User: The target is a DUF493 domain-containing protein from Succinivibrionaceae.

Target sequence: MTTIFEDNKQDKNQPGFKDLMQFPAVVDFRIIIDALEEDGLNKLKAEMNKLTNGQCMEVKGEPRVSSNGKYVSYTLPARVGSAELLKSVYKAVGALPFVKHIL

Starting nanobody, numbered sequentially: QVQLQESGGGLVQAGGSLRLSCAASGSDAALLVVDWDRQAPGKQRELVATIKLNGNTNYADSVKGRFTISRDNAKNTVYLQMNSLKPEDTAVYYCNALFIDAAGNLNDYWGQGTQVTVSS

Computed backbone of the complex, before any changes:
């Protein structure tokens, strides 16, 4: 199950992630980047490992390319030890210039 | 079906300004990201500016400080304010948008482009 942090939109079950999730947890982050980004998957893995102190796992499943090919998504599992780190990962990855969106 | 319509292009003298619009229609889905790209004759398409759903923006180095991307969610429209225009900004400008449908599929859409010509 991908943990969906919809706090930036709204949370489906009201309370923060602490009330709905126990840590440590493996979270499937779905990250969308420009399909033409040079070395994009390796850049993502490097950033995820930096943020999670080496807890990024191998990409899960096949990359998913958008209908006209401009964007690609990767599912990167990573172990996160706290709700604070989980929020930090979403914020930091979502702010990366080559990242278009993170789910 | 989502459709994107660019407008606001035209001929302007160096130092001038233009405001491009990218209006989305045909869907209830939120735009997750909107990119403005440009392509000059004989050159590769280049990313100019990005606005993300979380509000973050990014700009190509060649336009930082001169261009501003913004969004009006009520009008489902993204704008590119282009100030201090230079002849090298001459290009066809395209907006591109990303949607994710209920099944999780990535759908991207392209406008037809709007010509910007900056004369010296």
């Amino acid at each position: 199950m991908t943990t969906i942090f919809e706090d930036n939109k709204q949370d489906k079950n009201q309370p923060g992630f602490k009330d709905l999730m126990q840590f440590p947890a493996v979270v499937d982050f779905r990250i969308i980047i420009d399909a033409l980004e040079e070395d994009g998957l390796n850049k993502l893995k490097a950033e995820m490992n930096k943020l999670t102190n080496g807890q990024c796992m191998e990409v899960k499943g096949e990359p998913r390319v958008s209908s006209n090919g401009k964007y690609v998504s990767y599912t990167l599992p990573a172990r996160v030890g706290s709700a604070e780190l989980l929020k930090s990962v979403y914020k930091a990855v979502g702010a990366l210039p080559f990242v278009k969106h993170i789910l | 079906q989502v459709q994107l319509q660019e407008s606001g292009g035209g001929l302007v003298q160096a130092g001038g300004s233009l405001r491009l619009s990218c209006a989305a229609s045909g869907s209830d889905a939120a735009l997750l990201v909107v990119d403005w790209d440009r392509q000059a004759p004989g050159k590769q398409r280049e990313l100019v500016a990005t606005i993300k759903l979380n509000g973050n923006t990014n700009y190509a180095d060649s336009v930082k400080g001169r261009f501003t991307i913004s969004r009006d969610n009520a009008k489902n429209t993204v704008y590119l304010q282009m100030n201090s225009l230079k002849p090298e900004d001459t290009a066809v400008y395209y907006c591109n948008a990303l949607f994710i449908d209920a099944a999780g599929n990535l759908n991207d859409y392209w406008g037809q482009g709007t010509q910007v010509t900056v004369s010296s």

Expert: All structures and binding effects here are computed, not measured.

User: What does the first round, Ala103 to Ser in the nanobody, do?

Expert: Ala103, in CDR3, only grazes target Arg64. The replacement is predicted to be neutral, so the starting design remains the template. Serine makes the same marginal contact, and its hydroxyl apparently finds no partner.

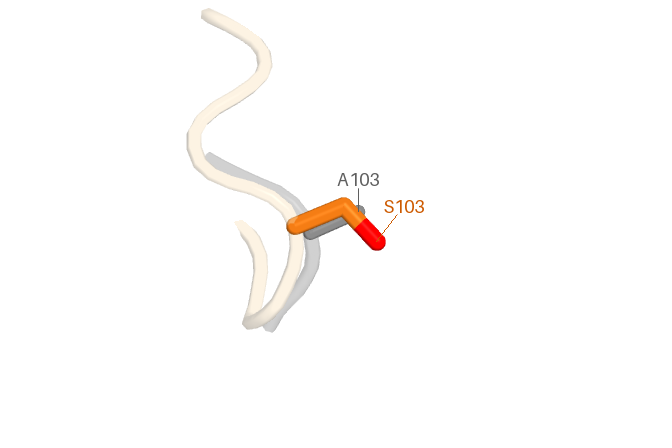
Ala103 to Ser, with the old side chain gray and the new orange; target residues, blue in other close-ups, are too distant to draw. These views use one predicted model apiece and draw its polar contacts as dashes; only those that persist from model to model count as bonds in the text.

User: What about Lys52 to Phe with Leu106 to Thr?

Expert: Lys52, in CDR2, hydrogen-bonds to the target backbone at Gly94, Leu96 and Val99. Leu106, in CDR3, rests against target Ile32, Val65, Ser66, Val72 and Ser73. The pair ranks far lower, with no reliable pose. Phenylalanine cannot donate those bonds and threonine offers less nonpolar surface, so either could be responsible.

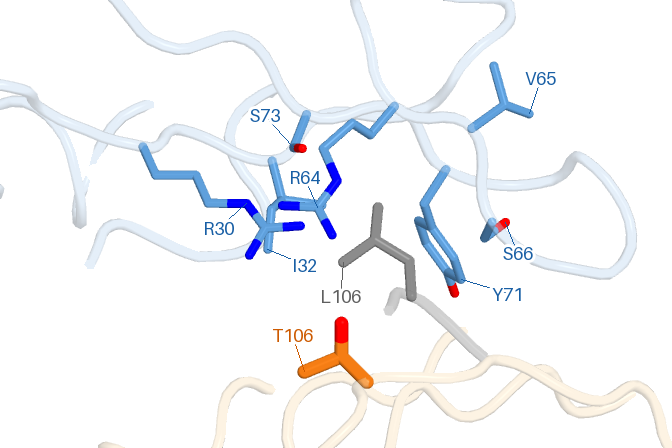
Leu106 to Thr, overlaid on the earlier pose, near target Ile32, Val65, Ser66 and Ser73.

User: And Leu98 to Ile?

Expert: Leu98, in CDR3, sits against target Ile32 and Tyr71. The predicted effect is strongly negative, and the complex cannot be placed with confidence. Isoleucine is equally hydrophobic but branches nearer the backbone, which suggests that shape matters here.

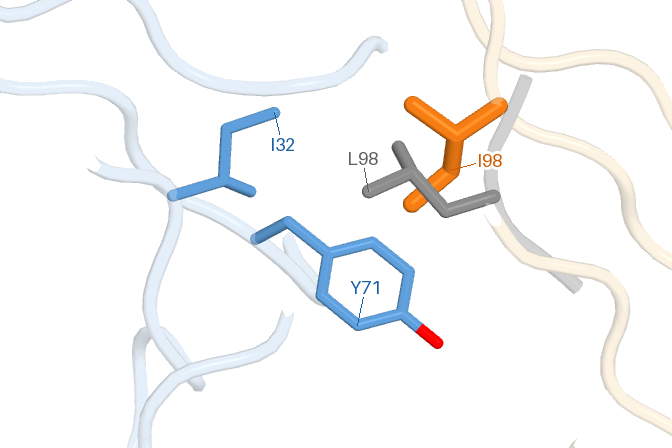
Leu98 to Ile beside target Ile32 and Tyr71.

User: Next is Asn58 to Asp with Ala103 to Asp.

Expert: Asn58, in CDR2, lies against target Pro97, while Ala103 skims target Arg64. The ranking is essentially unchanged. Each aspartate only brushes the same neighbor, and neither forms a salt bridge, perhaps explaining why the charges add nothing.

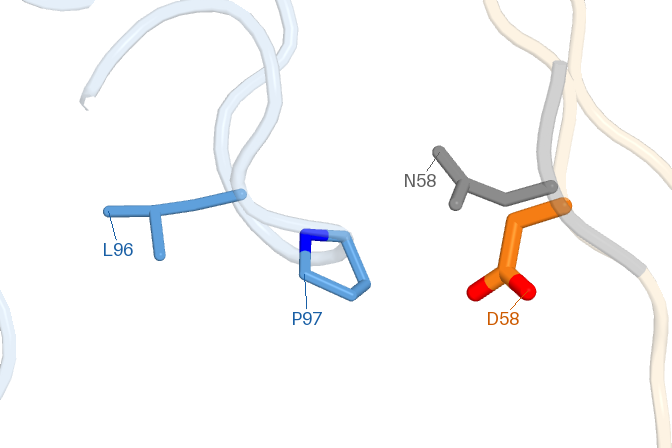
Asn58 to Asp near target Leu96 and Pro97.

User: How does Asn96 to Arg fare?

Expert: Asn96, in CDR3, contacts target Lys70. The replacement is computed to be unfavorable. Arginine keeps the contact but probably repels the lysine, which in the template pairs with binder Asp35 and Asp37.

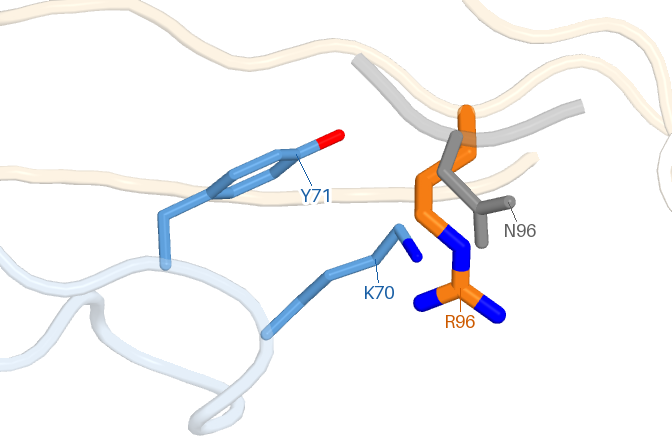
Asn96 to Arg beside target Lys70 and Tyr71.

User: And Asp108 to Gln?

Expert: Asp108, in CDR3, hydrogen-bonds with target Ser66, Ser67, Asn68 and Lys70, largely through their backbone. Glutamine is predicted to impair binding. It keeps part of that network but loses Lys70 and the Ser67 side-chain bond. A short carboxylate likely fits this loop better than a longer, neutral amide.

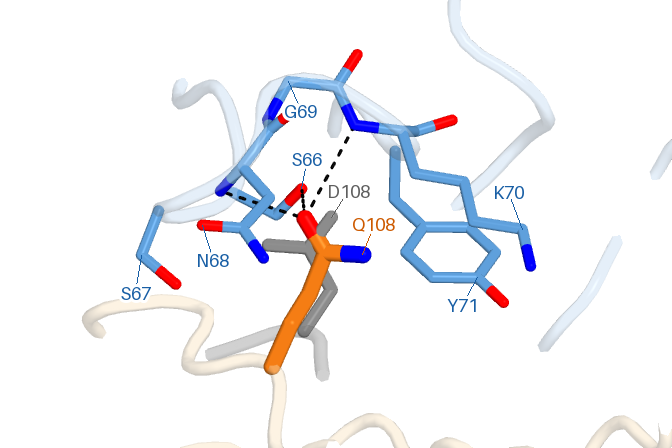
Asp108 to Gln against the target stretch from Ser66 to Tyr71.

User: What happens with Leu32 to Ser plus Asn56 to Val?

Expert: Leu32, in CDR1, leans on target His101, and Asn56, in CDR2, is at the fringe of target Gly94 and Ala95. Together the replacements are predicted to be neutral. Ser32 loses steady contact and Val56 grazes Ala95. Binder Asn96 gains a hydrogen bond to target Tyr71, so losses and gains may cancel.

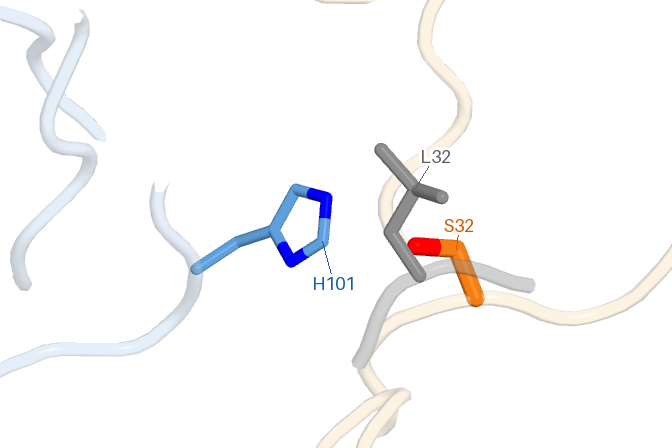
Leu32 to Ser near target His101.

User: What about Asn58 to Lys?

Expert: Asn58 rests on target Pro97. Lysine is predicted to improve binding, and this design becomes the template. Lys58 has no persistent target contact, although binder Lys52 now touches target Lys100. The contacts leave the gain unexplained.

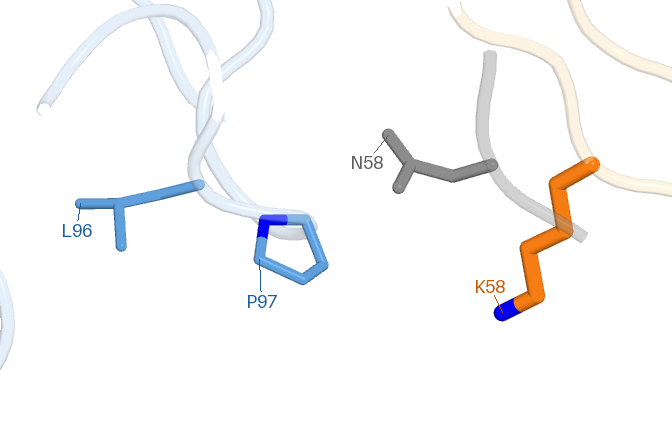
Asn58 to Lys near target Leu96 and Pro97.

User: Now Leu32 to Tyr with Leu53 to Ser?

Expert: Leu32 and Leu53, the latter in CDR2, both lie against target His101. The combination is computed to be highly unfavorable. The pose shifts: Tyr32 stays on His101, but Ser53 meets target Asp7, and binder Leu31 meets target Ile4 and Phe5. Altering both leucines may unsettle the fit around the histidine.

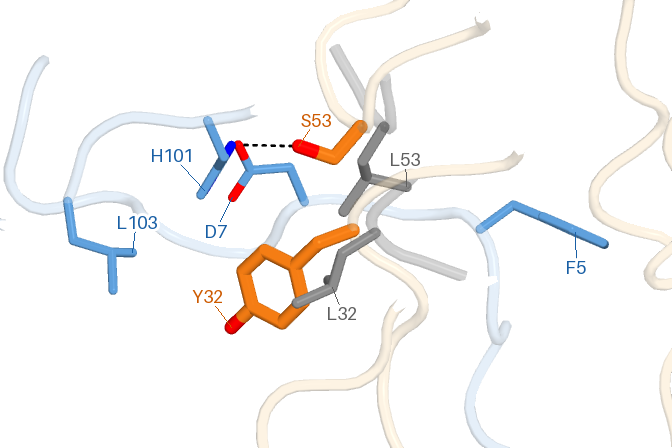
Leu32 to Tyr and Leu53 to Ser, old binder overlaid on the new pose, with target Phe5, Asp7, His101 and Leu103.

User: And Leu31 to Ile?

Expert: In the template, this CDR1 leucine has no lasting target contact. The variant ranks lower. Isoleucine makes no steady contact either, so any cause is probably indirect, perhaps a change in loop shape.

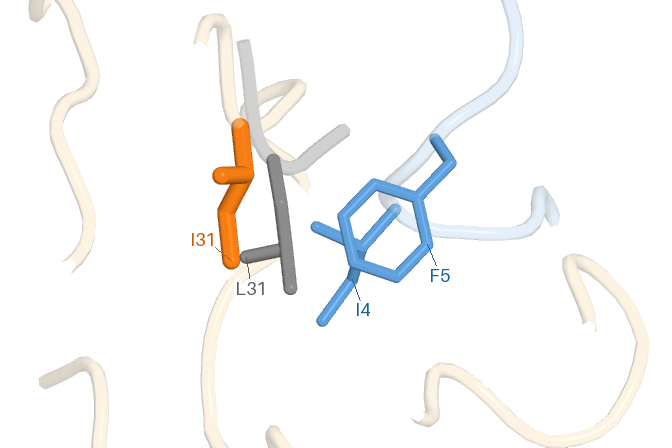
Leu31 to Ile, old binder overlaid on the new pose, near target Ile4 and Phe5.

User: What does Leu32 to Tyr do alone?

Expert: Leu32 contacts target His101. The predicted effect is negative, though milder than with Ser53 alongside. Tyrosine still reaches His101, so its bulkier ring may simply fit less well.

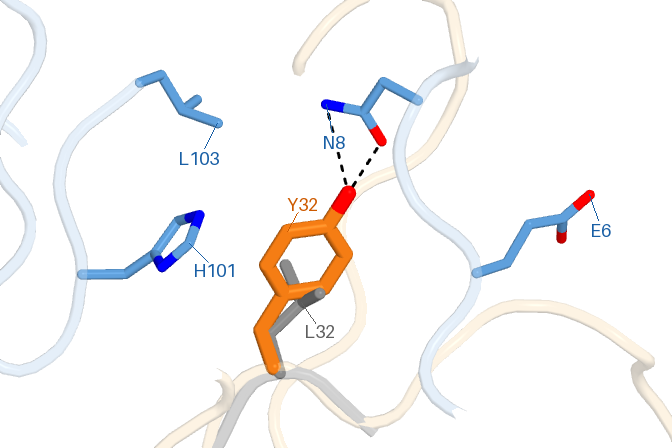
Leu32 to Tyr, old binder overlaid on the new pose, with target Glu6, Asn8, His101 and Leu103.

User: Next is Leu53 to Val with Gly104 to Ala.

Expert: Leu53 rests on target His101, and the backbone of Gly104, in CDR3, hydrogen-bonds to target Arg30. This pair is predicted to be strongly deleterious. The shorter valine hardly reaches His101, while alanine keeps the bond but could strain the loop. Their effects cannot be separated.

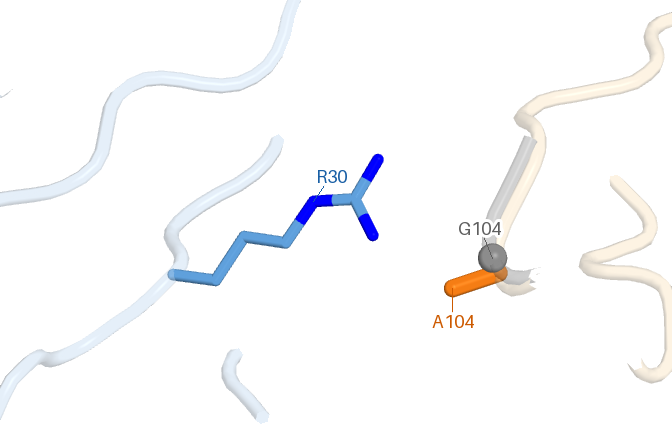
Gly104 to Ala beside target Arg30.

User: And Leu53 to Ser by itself?

Expert: Leu53 presents a nonpolar surface to target His101. Serine is computed to be unfavorable. It hydrogen-bonds to the histidine, but that apparently does not make up for the lost packing.

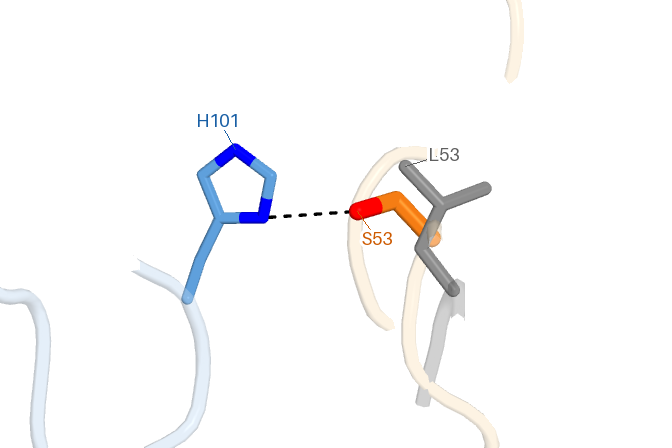
Leu53 to Ser beside target His101.

User: How about Leu32 to Ala?

Expert: This again alters a leucine touching target His101. The design ranks far lower, and alanine makes no steady contact. Yet serine lost that contact without penalty when paired with Val56 on the earlier template, so lost packing is at best a partial explanation.

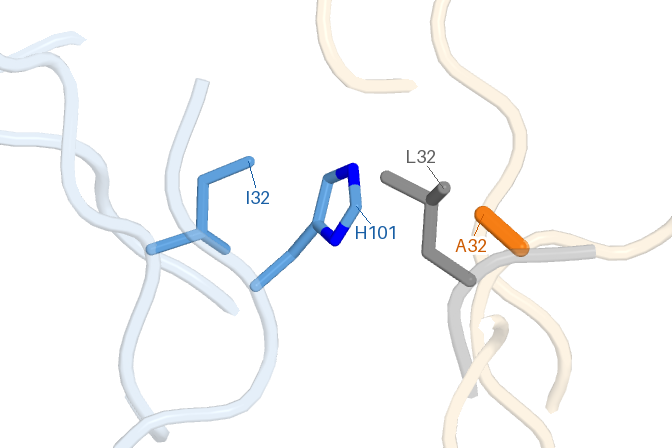
Leu32 to Ala near target Ile32 and His101.

User: What about Asn105 to Asp with Leu106 to Met?

Expert: In CDR3, Asn105 has no stable target contact, while Leu106 lies against target Ile32, Ser66, Val72 and Ser73, its backbone bonded to Ser67. The pair is predicted to be beneficial and is carried into the template. Met106 keeps those contacts and adds target Val65, and Asp105 just reaches target Arg64. Flexible nonpolar packing and charge attraction could both contribute, but neither is tested alone.

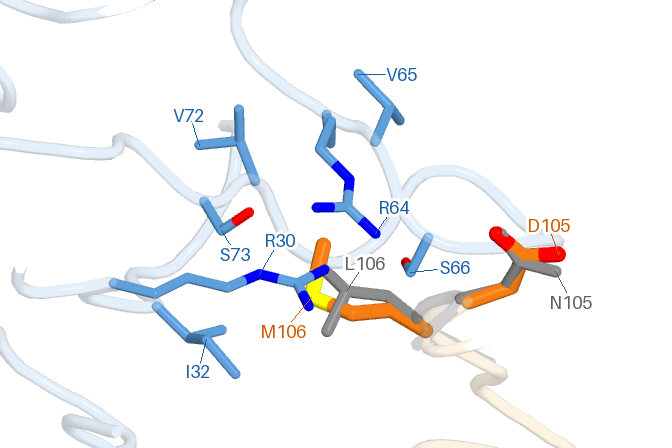
Asn105 to Asp and Leu106 to Met with target Ile32, Arg64, Val65, Ser66, Val72 and Ser73.

User: And Lys52 to Trp?

Expert: Lys52 bonds to the target backbone at Gly94, Leu96 and Val99 and touches target Lys100. Tryptophan is predicted to impair binding severely. The pose moves, Trp52 bonds to the Lys100 backbone instead, and binder Asn54 loses its bond to target Gly94. A large ring probably crowds this polar site.

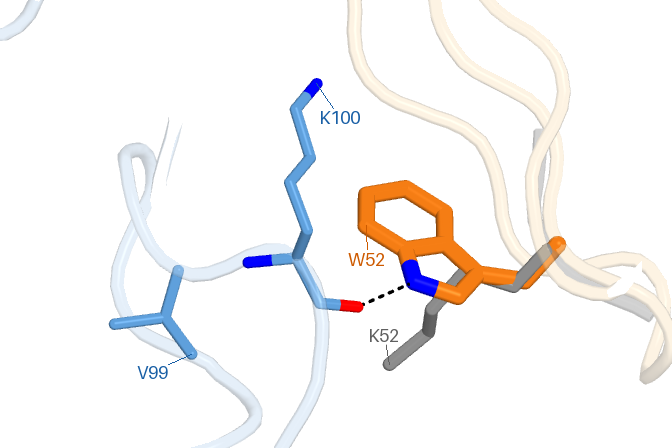
Lys52 to Trp, old binder overlaid on the new pose, beside target Val99 and Lys100.

User: What about Lys52 to Asn?

Expert: The lysine holds the same target backbone at Gly94, Leu96 and Val99. With asparagine the predicted effect is positive, making this the template. Asn52 hydrogen-bonds to target His101 and the Lys100 backbone, while binder Lys58 takes over the bonds Lys52 made. The smaller side chain seems to make room for Lys58, so the gain may depend on it.

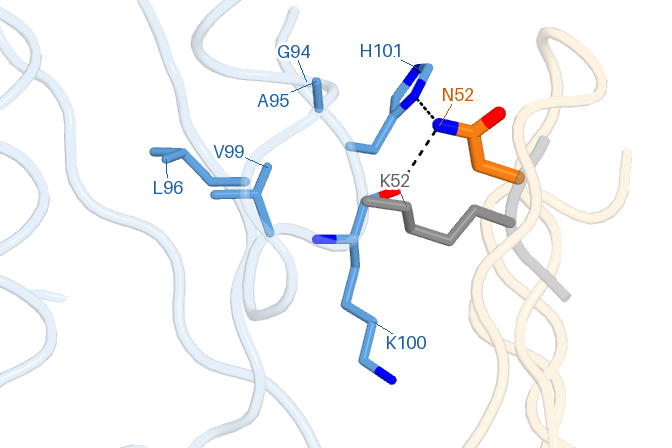
Lys52 to Asn with target Gly94, Leu96, Val99, Lys100 and His101.

User: Which design is best overall?

Expert: The one combining Lys52 to Asn, Asn58 to Lys, Asn105 to Asp and Leu106 to Met. It ranks far higher than the start, with a confidently predicted interface.

Final sequence: QVQLQESGGGLVQAGGSLRLSCAASGSDAALLVVDWDRQAPGKQRELVATINLNGNTKYADSVKGRFTISRDNAKNTVYLQMNSLKPEDTAVYYCNALFIDAAGDMNDYWGQGTQVTVSS

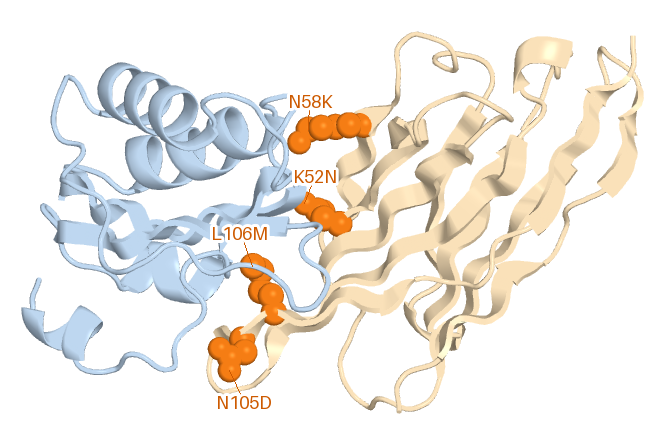
The final complex, target pale blue and binder pale orange, with changed side chains as orange spheres.

User: What does this target want from a binder?

Expert: The predictions favor nonpolar CDR3 side chains over target Ile32 and its neighbors: leucine at 98 and, in the best design, methionine at 106. They favor Asp108 against the target's Ser66 to Asn68 loop. Acidic residues face the target's positive charges, with binder Asp35 and Asp37 at Lys70 and Asp105 forming a salt bridge with Arg64.

In CDR2, the favored arrangement is a lysine at 58 bonding to the target backbone at Gly94, Leu96 and Val99, with a small, polar Asn52 beside target His101. Leucines are best kept at binder positions 31, 32 and 53, although only Leu32 contacts the target in the final model. Position 103 appears tolerant.

The predictions disfavor aromatic rings at binder positions 32 and 52, arginine at 96 near target Lys70, isoleucine at 98 and glutamine at 108.